# Nanobody substitutions against a VOC domain-containing protein

The target is a VOC domain-containing protein.

Target sequence: MNTHEKLNYVEFGARDLAATKAFFSQAFGWTFIDYGPDYTAFDNEGLDGGIYRSELCSRSEQGSALLIFYSDNLLATQTKVEQAGGDLIRPIFDFPGGCRFHFTEPSGNEFAVWSEDRGAG

Starting nanobody, numbered sequentially along the chain: EVQLVESGGGLVQPGRSLTLSCAASGFTVSDYPMGWYRQAPGKQRELVAAIIIWHLNYADSVKGRFTISRDNAKNSIYLQMNSLRPEDTALYYCARLPFRRSDGDPVWGQGTQVTVSS

Computed backbone of the complex, before any changes:
Amino acid sequence: MNTHEKLNYVEFGARDLAATKAFFSQAFGWTFIDYGPDYTAFDNEGLDGGIYRSELCSRSEQGSALLIFYSDNLLATQTKVEQAGGDLIRPIFDFPGGCRFHFTEPSGNEFAVWSEDRGAG
Amino acid sequence: EVQLVESGGGLVQPGRSLTLSCAASGFTVSDYPMGWYRQAPGKQRELVAAIIIWHLNYADSVKGRFTISRDNAKNSIYLQMNSLRPEDTALYYCARLPFRRSDGDPVWGQGTQVTVSS
């Protein structure tokens, strides 16, 4: 649903579009609409978005916006991310509102997942 | 009723150019991803070029030779095909593509034949 002057769509690049798609499908159950080999789109994942072929990737240390998932069970989500081929670049740590971890997917884009608590506790 | 009508196909010699046109009715072309696909005898239909709202995307075999464009005033899309090769011989289809999963399946035109031969 398009709402006037609200954030509506996200895009990020991936040097290996097939590997990035496989990661999000395996880790988070994403499904895609392909527009040829250089662009794919996803919807109904909190925001709609697109992934385009690019040698550049998103890292918060380089000034890119950090995209953050929510999870009810942070430890289980961390395991799913690792099993899908993600790299944990910052293990679970606490902050005043809960806890989170950061990871990169196969094309090197950084994301985070947060929760109110660590899950098993 | 959603309709897509292609025109501009024909028989041309290698190295020549053609412009394909696709007139849309029943929807606004700028609201959907739009594409040109082609199907040669015995082959699967393949994407040739797409306008994904704000991105252009081309098959590798046509990059630098083909250009997709849109004219919102005429509610139409075009495919400019330069330096045509015999391998470009196919039935060319205009398509309205889904933007979201809820948009359903692509809508296809009837196709226009392009034949590149000496």

All structures and binding effects here are computed predictions, not experimental measurements.

## Y58W

True or false: Y58W strengthens binding to the target.

Prediction: False; binding is essentially unchanged. Binder Tyr58, in CDR2, only grazes target Asp38, and tryptophan finds no lasting contact. The starting design remains the parent sequence.

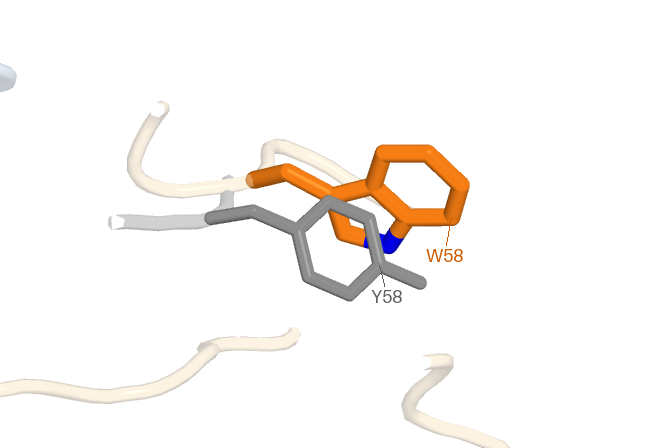
Y58W, with the old binder overlaid on the new pose and no target residue near enough to draw; close-ups show old side chains gray, new ones orange and target residues blue. Each close-up shows one of several predicted models, with close polar atoms joined by dashes; the text counts only contacts that most of the models share.

## P33E + I52V + P98A + R100Y

Statement: P33E + I52V + P98A + R100Y would impair recognition of the target. True?

Prediction: True, severely. In the parent sequence, Pro33, Ile52 and Pro98 all engage target Tyr35, while Arg100 forms a salt bridge with target Asp48. The variant cannot be placed reliably, and no single substitution can be blamed.

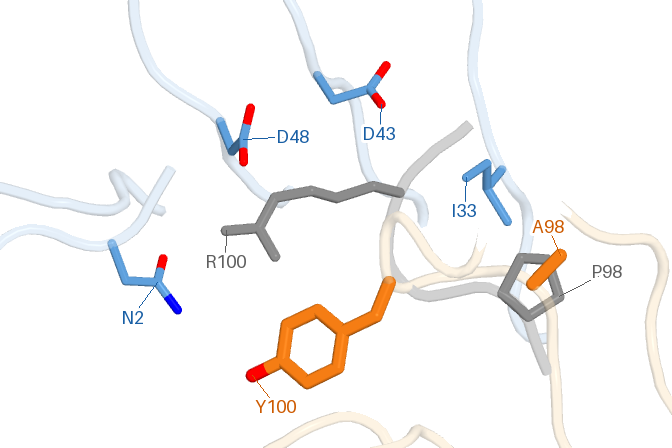
R100Y and P98A, overlaid on the earlier pose, with target Asn2, Ile33, Asp43 and Asp48.

## P33I

Does P33I leave binding better or worse than in the parent sequence?

Prediction: Worse. Binder Pro33, in CDR1, rests against target Tyr35. With isoleucine the pose becomes uncertain, suggesting that the compact proline ring provides a fit or loop shape that a branched side chain cannot.

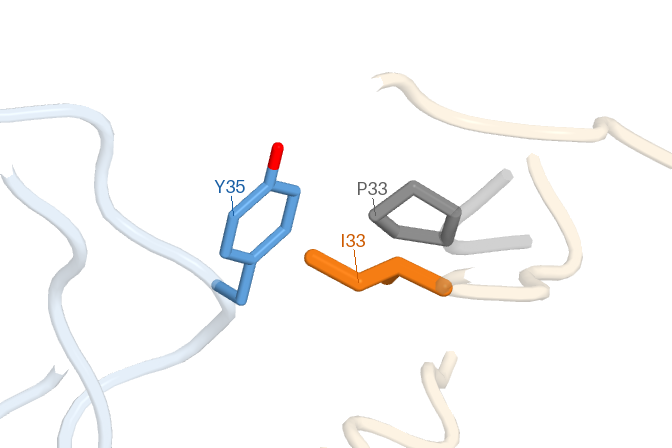
P33I beside target Tyr35.

## I52F + H55A

Would you keep the I52F + H55A variant or drop it?

Prediction: Drop it; binding suffers. In the binder's CDR2, Ile52 lies against target Tyr35 and Tyr39, and His55 hydrogen-bonds to target Glu11. Phenylalanine may crowd the tyrosines, and alanine cannot make that bond, but no dependable pose supports either explanation.

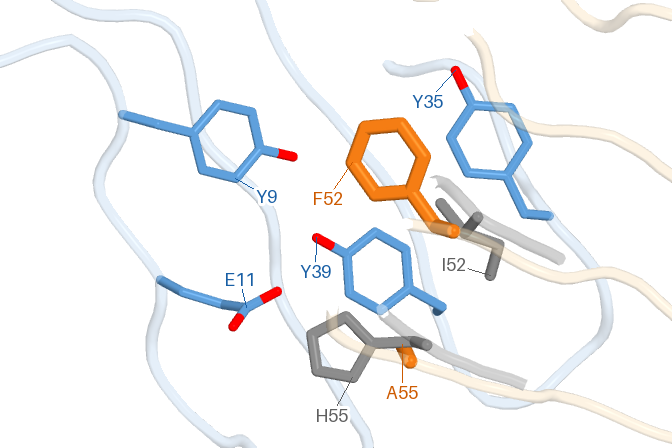
I52F and H55A with target Tyr9, Glu11, Tyr35 and Tyr39.

## P33Y + N57H

Does P33Y + N57H strengthen the binder's hold on the target?

Prediction: No, binding gets much weaker. Binder Pro33 sits against target Tyr35, and binder Asn57 hydrogen-bonds to that tyrosine's backbone. Larger rings may fit poorly here, though the variant's placement is unresolved.

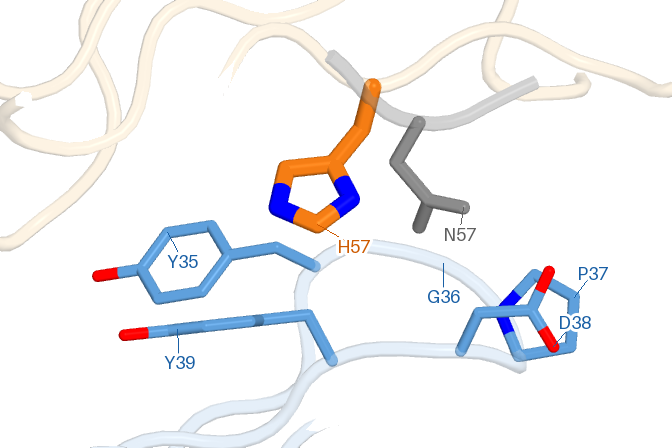
N57H beside target residues Tyr35 to Tyr39.

## R100Y + R101L

Does R100Y + R101L lose or gain affinity relative to the parent sequence?

Prediction: Neither. In CDR3, binder Tyr100 trades arginine's polar links to target Asn2 and Asp48 for packing against Asp43. Binder Leu101 loses a hydrogen bond to target Thr31 but preserves the packing and the backbone bond to Asp43, which may be enough. The parent sequence stays.

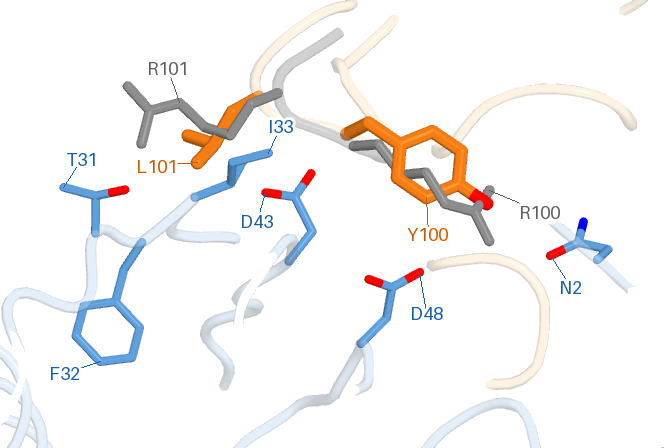
R100Y and R101L with target Asn2, Thr31, Ile33, Asp43 and Asp48.

## P33M + N57E + R100N + S102D

True or false: P33M + N57E + R100N + S102D strengthens binding.

Prediction: False; binding gets weaker. The binder gives up two residues that engage target Tyr35 and the arginine paired with Asp48. It also adds negative charge near target Asp38 and Asp43. Repulsion is plausible, but the pose is too uncertain to tell.

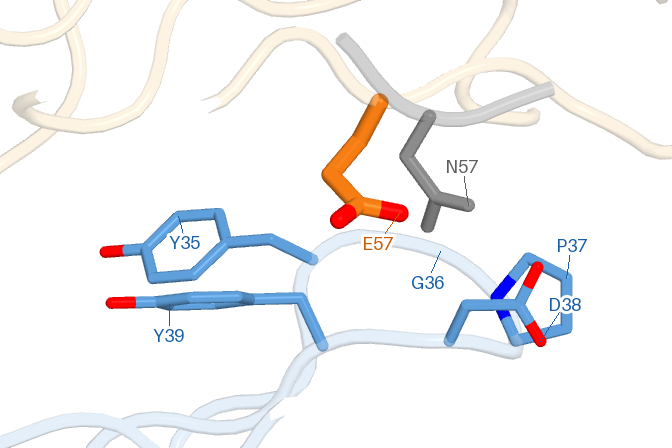
N57E beside target residues Tyr35 to Tyr39.

## N57A

Statement: N57A would impair recognition. True?

Prediction: Not true; recognition stays steady. Binder Ala57 loses the hydrogen bond to the target Tyr35 backbone, so that bond appears dispensable. Elsewhere, binder His55 gains packing with target Tyr52, while binder Arg101 loses packing with target Asp43. Alanine is not carried forward.

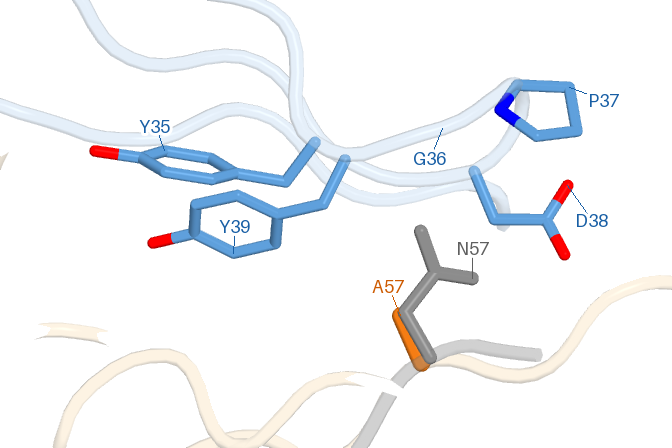
N57A beside target residues Tyr35 to Tyr39.

## N57L

Is binding better or worse with N57L?

Prediction: Much better. Binder Leu57 exchanges the hydrogen bond to target Tyr35 for packing against Tyr39. Covering that aromatic ring, which alanine is too short to do, probably explains the gain, even though binder Arg100 loses its bond to target Asn2. This variant becomes the parent sequence.

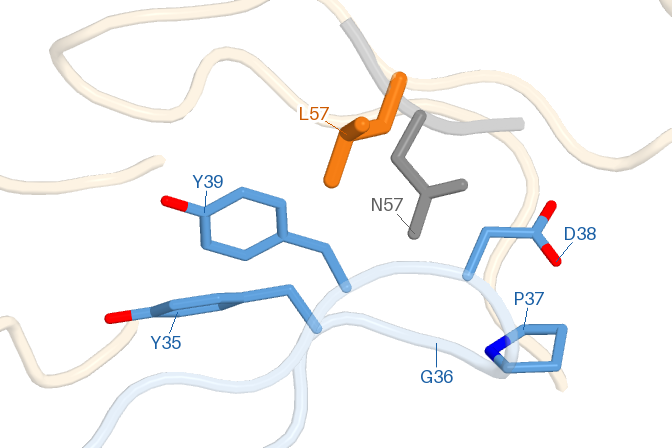
N57L beside target residues Tyr35 to Tyr39.

## I52V + I53F + L57S + R101K

Would you keep I52V + I53F + L57S + R101K or drop it?

Prediction: Keep it; binding improves. Binder Val52 still meets target Tyr35 and Tyr39, and binder Phe53 reaches target Tyr9 and Glu11, where isoleucine has no stable contact. Binder Ser57 replaces leucine's packing on target Tyr39 with hydrogen bonds to the backbone of Tyr35 and Asp38. Binder Lys101, like arginine, engages target Thr31, Ile33 and Asp43.

Nearby, binder Leu47 and Ala50 settle against target Tyr35, while binder Trp54 leaves target Tyr9. The new aromatic contact and backbone bonds may both help, but neither is isolated. All four substitutions enter the parent sequence.

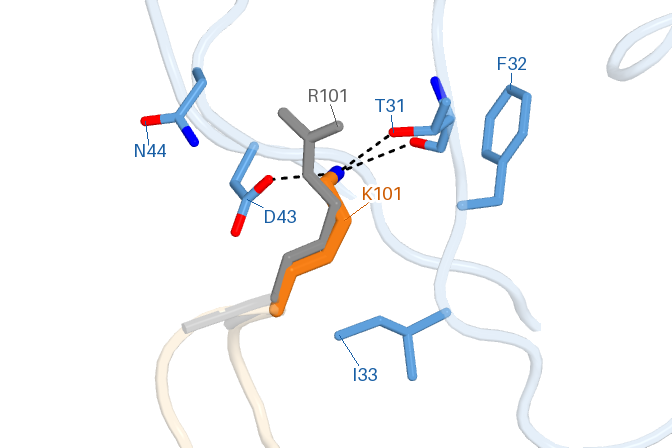
R101K with target Thr31, Ile33 and Asp43.

## P98K

Does P98K strengthen the binder's hold?

Prediction: No, binding stays roughly where it is. Binder residue 98, in CDR3, bonds to target Tyr35 through its own backbone, which lysine also supplies. Added packing against target Ile33 brings no evident benefit, and proline stays.

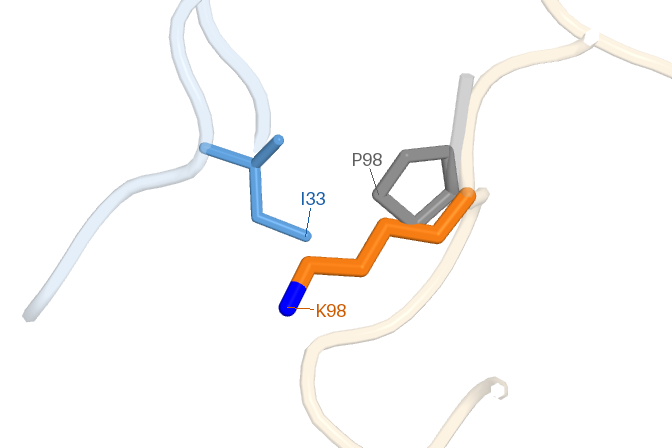
P98K beside target Ile33.

## L56T + L97Y

Does L56T + L97Y lose or gain affinity?

Prediction: It loses affinity. Binder residue 56 still only brushes target Asp38, and binder Tyr97, like leucine, lies against target Tyr35. However, hydrogen bonds from binder His55 to target Glu11 and from binder Ser57 to target Tyr35 disappear as others form. The larger ring may displace its neighbours.

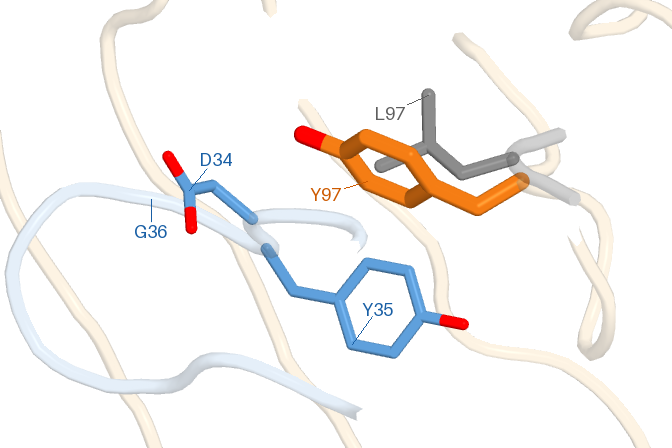
L97Y with target Asp34, Tyr35 and Gly36.

## L56T

True or false: L56T alone strengthens binding.

Prediction: False; binding is essentially unchanged. Either side chain at this CDR2 position hardly reaches target Asp38. This points to L97Y as the likely cause of the preceding loss. The parent sequence retains Leu56.

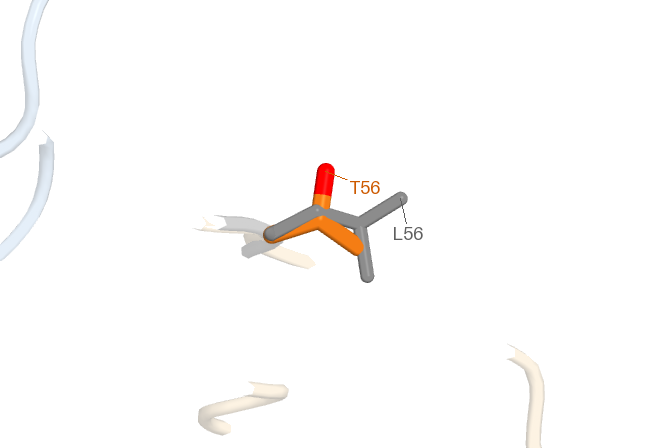
L56T, with no target residue near enough to draw.

## D105G

Statement: D105G would impair recognition. True?

Prediction: Not true; recognition holds steady. Neither aspartate nor glycine at this CDR3 position makes a persistent target contact, so the charge seems to matter little. The parent sequence stays.

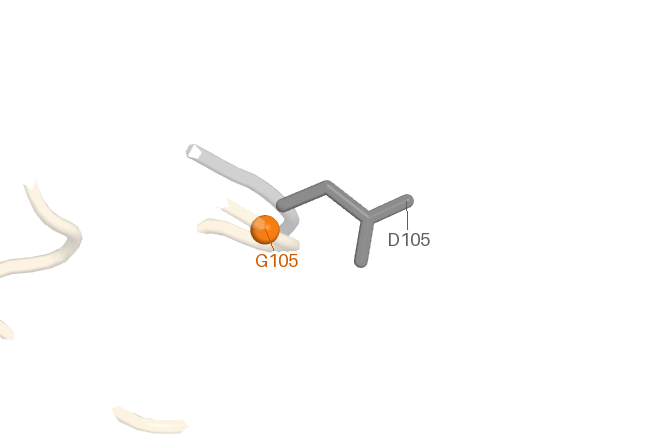
D105G, with no target residue within drawing range.

## A59I

Does A59I leave binding better or worse?

Prediction: Neither; it looks about equal. Binder residue 59, in CDR2, only skims target Pro37, even with the added bulk. Binder Lys101 loses packing against target Asp43 at no apparent cost. Alanine is retained.

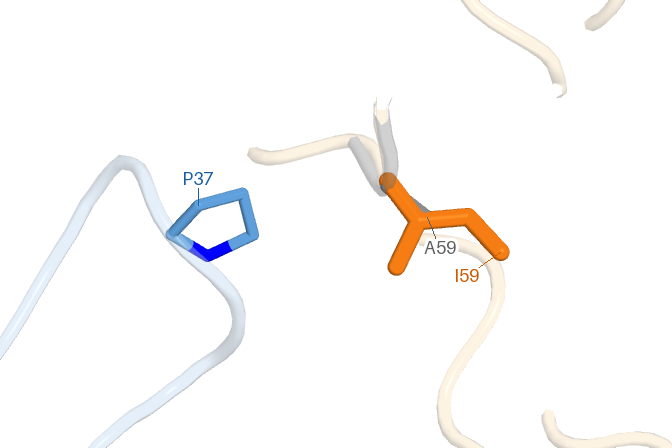
A59I beside target Pro37.

## W54E + G104P

Would you keep W54E + G104P or drop it?

Prediction: Keep it; binding improves. The contacts do not explain why. Binder Trp54 only grazes target Glu11, and neither binder Glu54 nor residue 104 holds a stable contact. Proline might stiffen CDR3, but its contribution is not isolated. Both substitutions join the parent sequence.

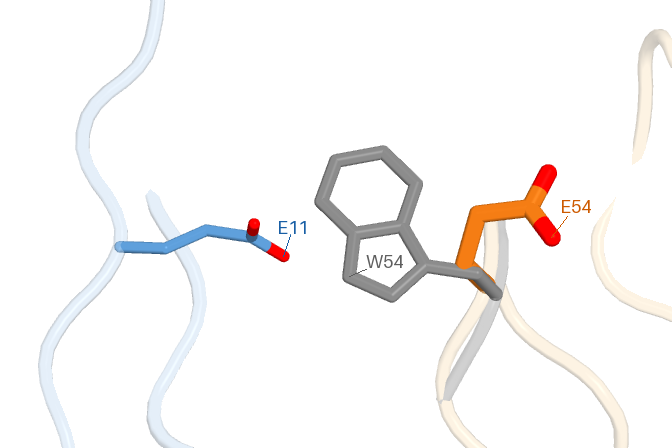
W54E with target Glu11.

## L56P + K101P

Does L56P + K101P strengthen the binder's hold?

Prediction: No, binding gets weaker. Binder Pro101 still touches target Ile33 and Asp43 but loses the bonds to Thr31. Lacking a charge and a backbone NH, it also forfeits the salt bridge and backbone bond to target Asp43. Binder Pro56 remains peripheral but could distort CDR2, where Glu54 now approaches the like-charged target Glu11. Either proline may contribute.

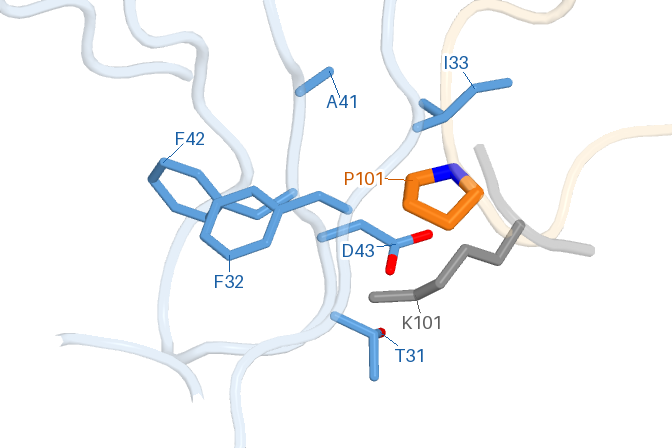
K101P with target Thr31, Ile33 and Asp43.

## L97Y + R100L

Is affinity lost or gained with L97Y + R100L?

Prediction: A great deal is lost. Binder Leu100 lies against target Asp43 and Asp48, without arginine's salt bridge to Asp48 or hydrogen bond to Asn2. Binder Tyr97 still meets target Tyr35 but is already suspect. Since R100Y + R101L is tolerated earlier, the missing arginine may not be the main cause.

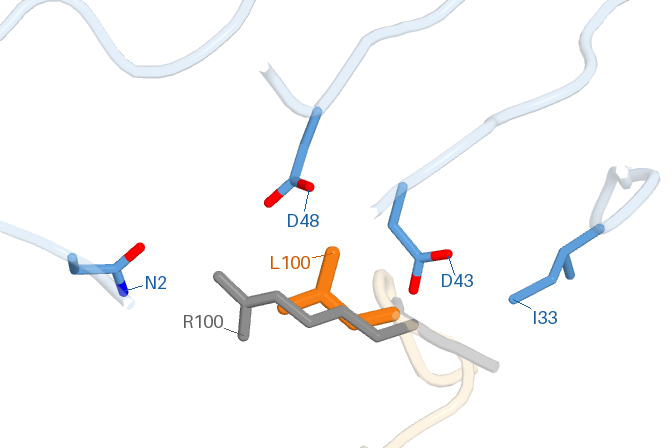
R100L with target Asn2, Ile33, Asp43 and Asp48.

## V52A + Y58R + L97I + F99S

True or false: V52A + Y58R + L97I + F99S strengthens binding.

Prediction: False; binding gets much weaker. Binder Ala52 and Ile97 still meet target Tyr35, binder Arg58 keeps a backbone bond to target Asp38, and binder Ser99 remains marginal. Binder Lys101 even gains a salt bridge to target Glu45. These contacts leave the loss unexplained, though looser packing around the target tyrosines is possible.

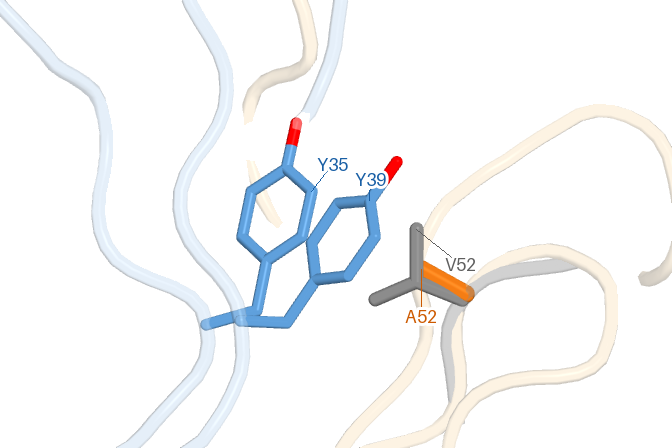
V52A with target Tyr35 and Tyr39.

## What this target wants from a binder

The best design carries I52V + I53F + W54E + N57S + R101K + G104P and is predicted to bind far better than the start.

Final sequence: EVQLVESGGGLVQPGRSLTLSCAASGFTVSDYPMGWYRQAPGKQRELVAAIVFEHLSYADSVKGRFTISRDNAKNSIYLQMNSLRPEDTALYYCARLPFRKSDPDPVWGQGTQVTVSS

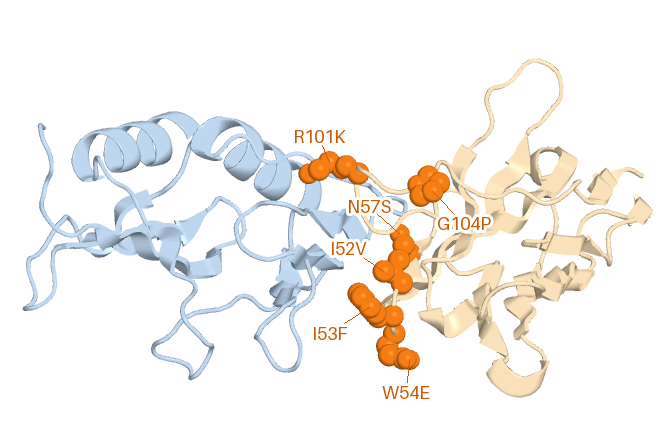
The final complex, with the target pale blue, the binder pale orange and side chains that differ from the start as orange spheres.

The predictions favor compact nonpolar side chains around target Tyr35, supplied by binder Pro33, Ala50, Val52 and Leu97. Beside them, they favor an aromatic binder Phe53 against target Tyr9 and a hydrogen bond from binder His55 to target Glu11. Binder position 57 can use leucine to cover target Tyr39 or, alongside other substitutions, serine to bond to the target backbone.

Positive binder residues complement the target's acids in the model: Lys63 pairs with Asp38, Arg100 with Asp48 and Lys101 with Asp43. The charges at binder positions 100 and 101 appear replaceable in at least one combination that keeps packing and the backbone bond from 101.

The predictions argue against replacing binder Pro33 or putting tyrosine at 97. Less directly, they disfavor phenylalanine or alanine at 52, alanine at 55 and proline at 101. The single substitutions tried at binder positions 56, 58, 59, 98 and 105 offer no predicted gain.